Engineer: What surface does this nanobody cover on the bacterial toxin RelG?

The target sequence is: MACYKIQWKSSAAREVRKLPKDVIQRVIQRIEALVQNPFPSGARKMATVPGAFRLRVGDYRIIYRVYDKELVIEVIRVGHRRDIYDG

The starting nanobody is: QLQLVESGGGLVQPGGSLRLSCEASGFSVSTYFMGWYRQAPGKQRELVAFIIGGHSTVYADSVKGRFTISRDNAKNTVYLQMNSLRPEDTAIYYCAKDNILPYGESTDEEDYWGKGTPVTVSS

Predicted complex (target, then binder):
């Protein structure tokens, strides 16, 4: 089974630090699970950003991109659904 | 007592390499956001690299591809391998503990910082 590495954009890391602490823990757990499966059942492909996917954690959204050749998942955005443009 | 002790800084020529170490005591590096900030004279402190989880890292755009963060849980130590150093990397580098636990335990504890290790990149 392929093992991905997860890299965050600096802006996404700043976004996650502003969330309620209990939400941060749930977001991190969902993101770490992508190492084994970058396309879990809750992931939705985004039409507006090629190669990008969206996960939900309550009222919050995780936007990430998968680079299959490099085995890298890039976390692009983390925020409240009101602040995330998900089309 | 919580302590973060940085080492490995120094003077290096452009294109050179340094390896910074941060030994933690009083807590486990595996249960917190751990990483490095830096502050150049007259500048605001900036994030350099952090380990967020077992497989999750963040890098500042200016160091991505040149710097690598890692940790050794058995030695309770976090490392920053700095390659292809440039004059703009000159700063005091601080090891930091973020008070965010990966498993959702909330605390009112503040972030902790080491004393810093100076890095100078100059010909």

Analyst: It covers a strand around target I6 and W8, and helices spanning target S10 to V35. Numbering is sequential along each chain, not by antibody convention. Every structure and outcome here is a computed prediction, not a measurement.

Engineer: Would the nanobody swap S106V outcompete the start?

Analyst: S106, in CDR3, rests against target K21. The variant is predicted to lose, leaving the start as the running best. It has no reliable pose, so the cause is unclear.

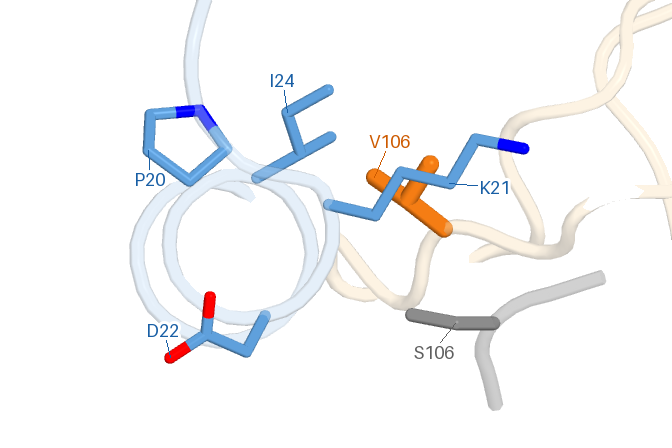
S106V on the earlier pose near target K21 and I24, with the old side chain gray, the new one orange and target residues blue. Here and below, any dashes link polar atoms that lie close in one sampled model; the text follows the consensus of the predictions, so the two can differ.

Engineer: How do I52F, T57N and V58I fare together?

Analyst: In CDR2, I52 touches target W8 and I28, T57 pairs backbones with target I6 and W8, and V58 meets target W8, S10 and A13. They fare far worse in prediction. Extra bulk may disrupt the strand pairing, though no swap is isolated.

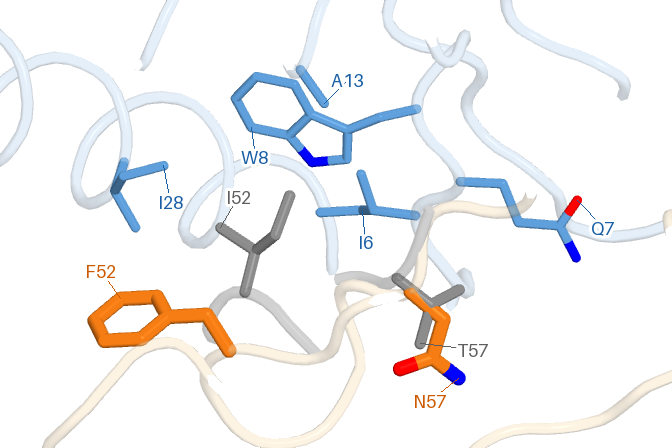
I52F and T57N on the earlier pose, near target I6, W8 and I28.

Engineer: Any binding penalty from G53K, P102N and S106Q?

Analyst: G53 grazes target E32, P102 grazes target Q29, and S106 contacts target K21. Yes, a predicted penalty. Replacing glycine and proline could reshape CDR2 and CDR3.

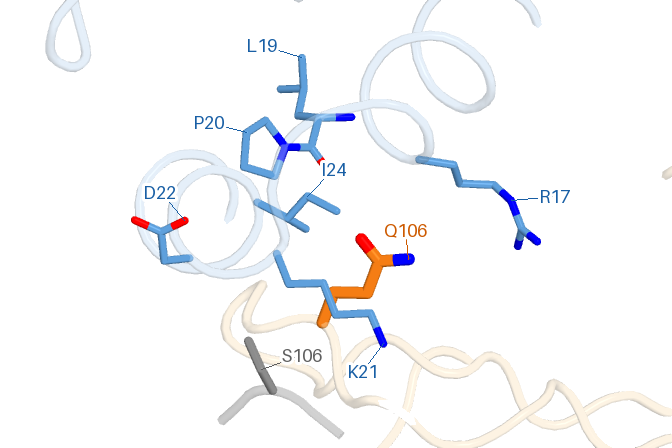
S106Q on the earlier pose, near target K21 and D22.

Engineer: Would Y103N beat the running best?

Analyst: Y103, in CDR3, only brushes target Q25 and Q29. No, it is expected to lose heavily. Such light contacts don't explain the drop.

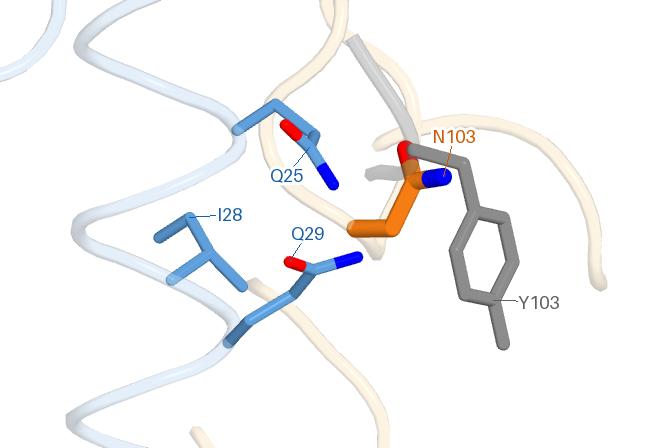
Y103N on the earlier pose, near target Q25, I28 and Q29.

Engineer: How does a round of I52L, D98K and S106P compare?

Analyst: I52 lies against target W8 and I28, D98 in CDR3 forms a salt bridge with target R17, and S106 meets target K21. The prediction is far worse. Lysine facing arginine suggests repulsion, but the other swaps may contribute.

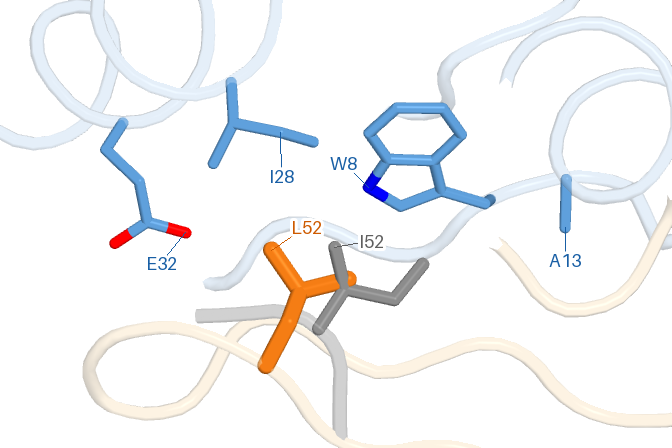
I52L on the earlier pose, near target W8 and I28.

Engineer: Any cost to G54N, S56Y and T107W?

Analyst: G54 and S56 make backbone hydrogen bonds with target E32, as T107 does with target K21. S56 also touches target I6 and hydrogen-bonds to target W8. Yes, a large predicted cost. No dependable pose emerges; perhaps the new rings don't fit.

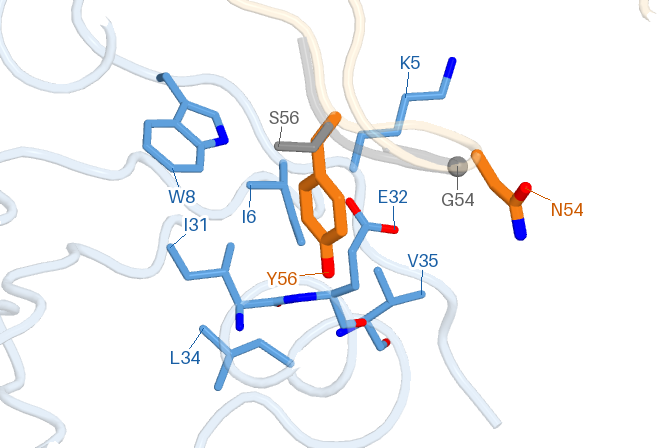
S56Y and G54N on the earlier pose, near target I6, W8 and E32.

Engineer: Would N99Y outcompete the running best?

Analyst: N99, in CDR3, scarcely reaches target K21. No, it loses badly in the model. That contact explains little, though a ring might disturb the loop.

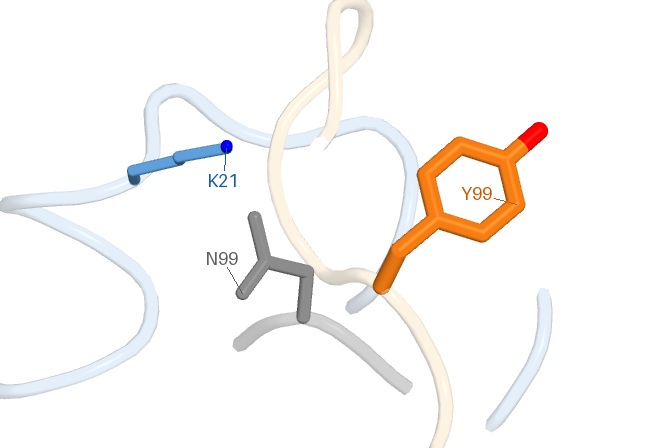
N99Y on the earlier pose, near target K21.

Engineer: How do I52V and G53H fare?

Analyst: I52 contacts target W8 and I28, while G53 skims target E32. Predicted binding is far worse. Every variant replacing I52 loses heavily, hinting that its shape matters, but each carries other swaps.

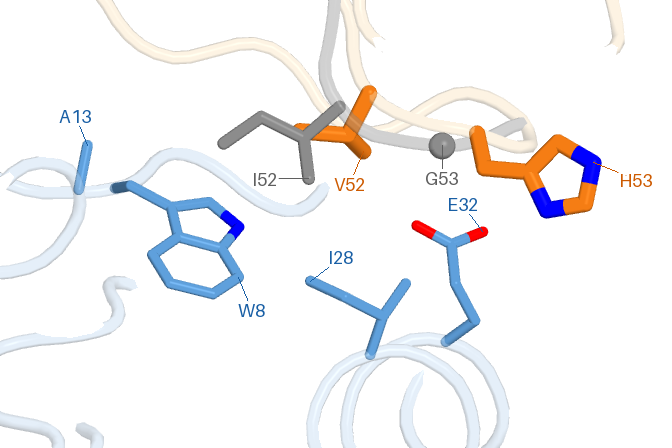
I52V and G53H on the earlier pose, near target W8, I28 and E32.

Engineer: Any penalty from H55R with P102A?

Analyst: H55, in CDR2, pairs backbones with target I6, makes a backbone hydrogen bond with target E32 and rests on target V35. P102 brushes target Q29. Yes, a computed penalty. Without a trustworthy pose, the cause stays open.

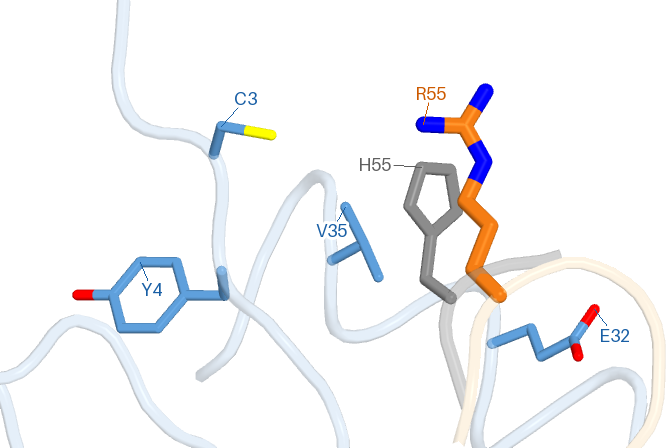
H55R near target E32 and V35.

Engineer: Would H55R with T107V come out ahead?

Analyst: H55 engages target I6, E32 and V35, and T107 has its backbone bond to target K21. No, the pair is predicted to fall far behind. The recurring arginine is a suspect.

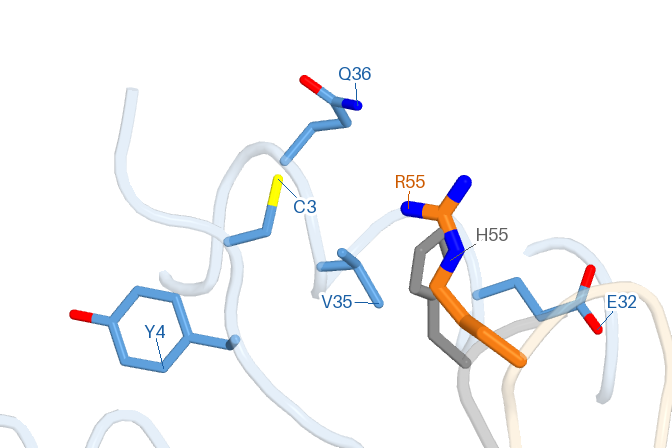
H55R near target E32, V35 and Q36.

Engineer: How do D98P and G104I compare with the running best?

Analyst: D98 pairs with target R17, and G104 grazes target Q25. They fare worse in the model. Proline cannot keep the salt bridge, and either swap could distort CDR3.

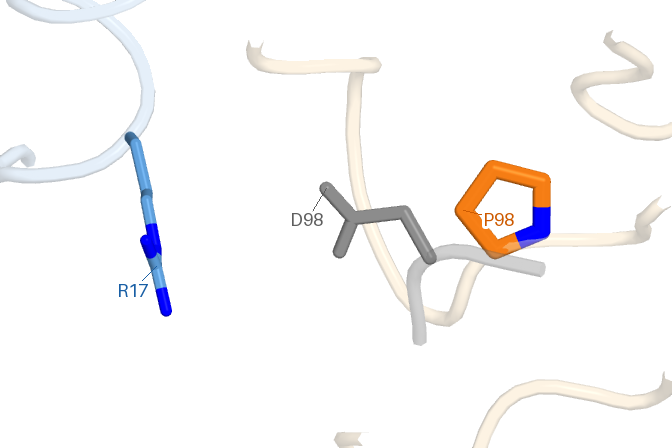
D98P near target R17.

Engineer: Any penalty from H55R alone?

Analyst: H55 sits among target I6, E32 and V35. Yes, a large predicted penalty, this time attributable to one swap. Long, flexible arginine may suit this spot less than a compact ring. The milder loss alongside P102A is unexplained.

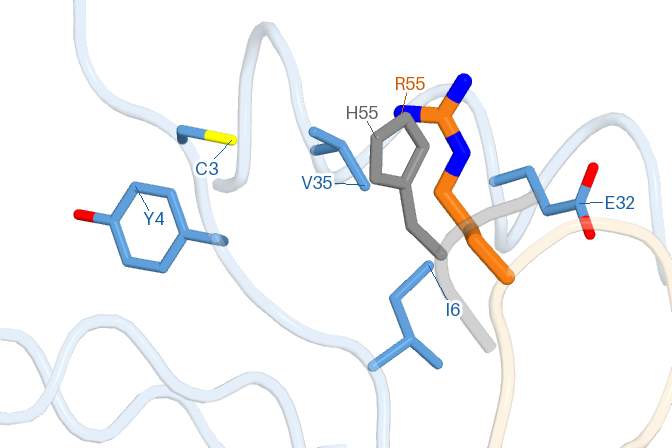
H55R near target I6, E32 and V35.

Engineer: Would F33W with G54Y outcompete the running best?

Analyst: F33, in CDR1, leans on target I28, and G54 has its backbone bond to target E32. Yes, it is predicted to, and becomes the running best. W33 touches both target I28 and R17, Y54 keeps the backbone bond, and H55 now also presses against target E32. Binder I52 loses contact with target I28, and binder I100 with target R17. Tryptophan's broader ring plausibly helps by reaching the arginine, but the swaps aren't separated.

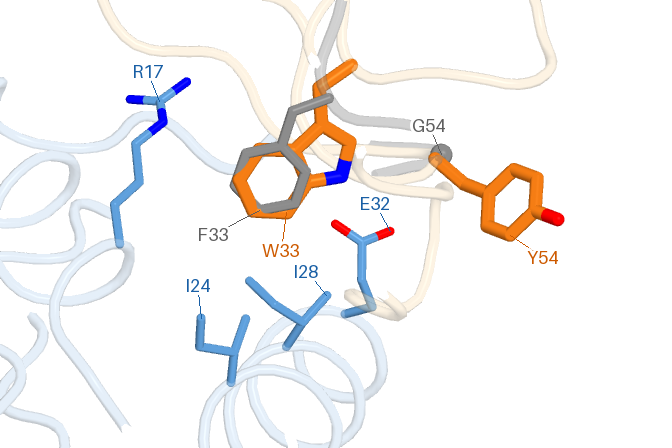
F33W and G54Y near target R17, I28 and E32.

Engineer: On that background, how do H55R and T57I fare?

Analyst: H55 contacts target I6, E32 and V35, and T57 pairs with the backbone of target I6 and W8. The modelled result is far worse. The pose is uncertain, but both swaps sit where they could upset strand pairing.

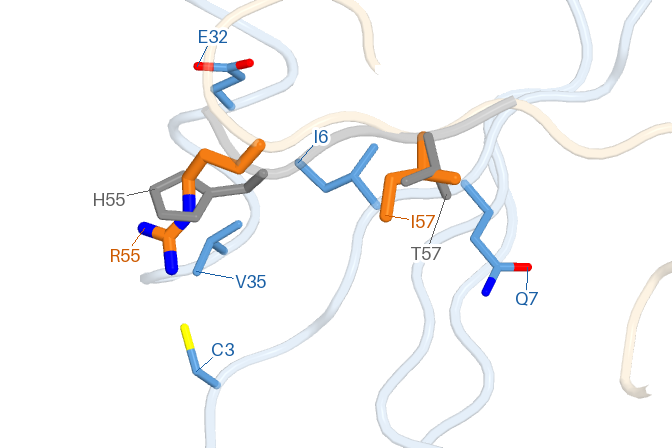
H55R and T57I near target I6, Q7 and E32.

Engineer: Any penalty from S106D?

Analyst: S106 still rests on target K21. Yes, a penalty is predicted. An acid near lysine looks attractive, but there is no reliable pose to support a salt bridge. Shedding water from the new charge may cost more than it returns.

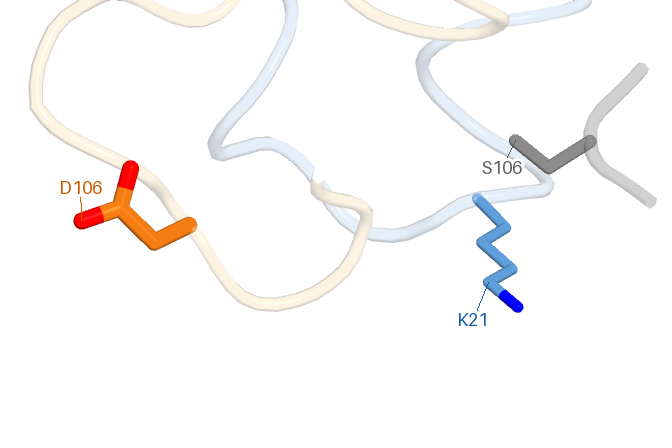
S106D on the earlier pose, near target K21.

Engineer: Would H55R, S56G and S106I together beat the running best?

Analyst: H55 meets target I6, E32 and V35. S56 now lies against target I6 and W8 and hydrogen-bonds to target W8 and E32, while S106 touches target K21. Yes, the prediction is better, and all three carry forward.

R55 forms a salt bridge with target E32 and touches target I6 and V35, but lacks the backbone pairing. G56 makes only faint contact, I106 lies against target K21, and Y54 gains packing with target E32. Glycine may give CDR2 room to settle. Isoleucine may suit lysine's hydrocarbon stem, though valine's earlier loss argues against hydrophobicity alone.

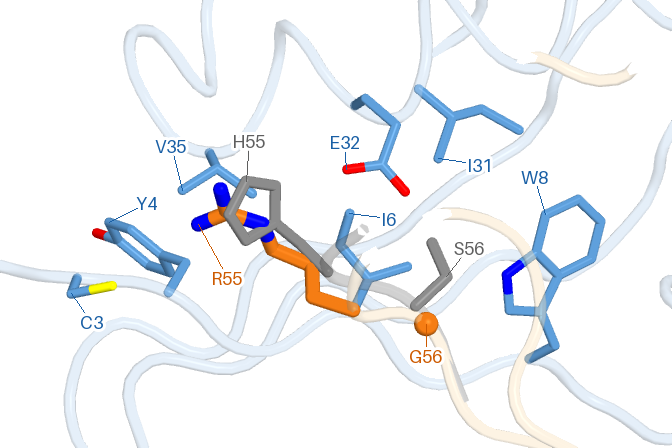
H55R and S56G near target I6, W8, E32 and V35.

Engineer: How does Y59D fare?

Analyst: Y59, in CDR2, makes a backbone hydrogen bond with target S10. It fares about equally in prediction, so the running best keeps tyrosine. D59 retains the bond, which probably depends little on the side chain.

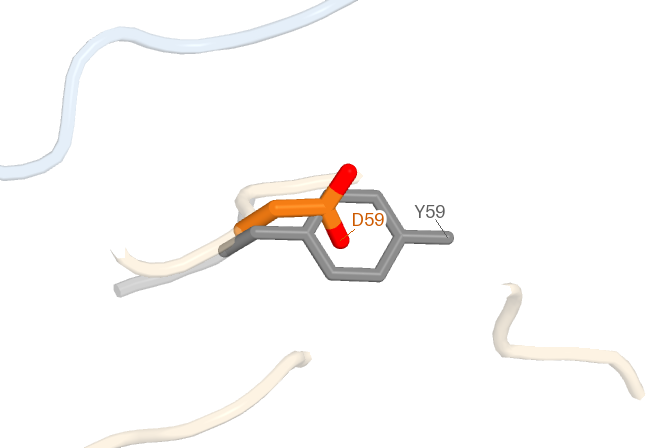
Y59D, with no target residue close enough to be drawn.

Engineer: Any penalty from R55H?

Analyst: R55 has the salt bridge to target E32 and touches target I6 and V35. None; it's a large predicted bonus, and the swap is kept. H55 regains backbone pairing with target I6, hydrogen-bonds to target E32 and still packs against target I6 and V35, while Y54 loses its packing with target E32. Histidine's fit seems worth more than the salt bridge, so the round combining H55R, S56G and S106I probably won despite its arginine.

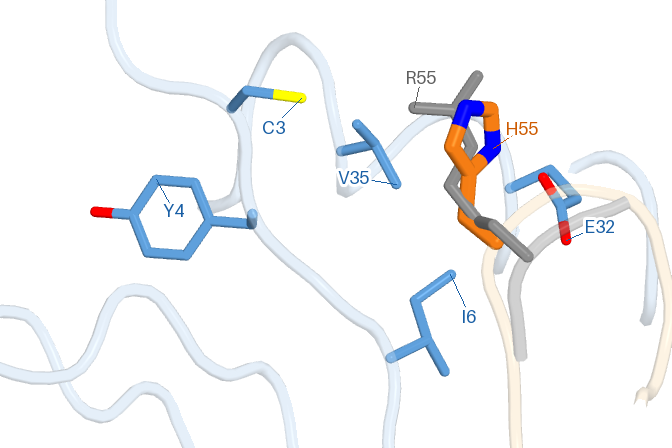
R55H near target I6, E32 and V35.

Engineer: Which design is best overall?

Analyst: The one carrying F33W, G54Y, S56G and S106I. It is predicted to bind far better than the start, with a confidently modelled interface.

Its sequence is: QLQLVESGGGLVQPGGSLRLSCEASGFSVSTYWMGWYRQAPGKQRELVAFIIGYHGTVYADSVKGRFTISRDNAKNTVYLQMNSLRPEDTAIYYCAKDNILPYGEITDEEDYWGKGTPVTVSS

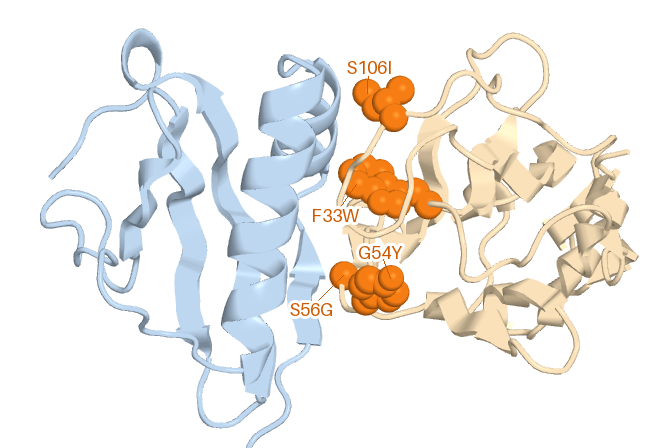
The whole final complex, with RelG pale blue, the nanobody pale orange and side chains differing from the start as orange spheres.

Engineer: What does this target want from a binder?

Analyst: The predictions favor a CDR2 that pairs with the target strand at I6 and W8 through binder H55 and T57, with the histidine also engaging target E32 and V35. Aliphatic I52 and V58 cover target W8. They favor a broad aromatic at binder 33 against target R17 and I28, and an acid at binder 98 facing that arginine. Binder Y103 ends up against target Q29 and E32, and I106 against target K21. W33 with Y54, and G56 with I106, are supported only as pairs.

They disfavor arginine at binder 55, tyrosine at 99, asparagine at 103, and valine or aspartate as lone swaps at 106. Variants changing binder 52, 53, 57 or 98 also lose, though always alongside other swaps. On this surface, the predictions appear to favor backbone pairing and close fit over simply adding an opposite charge.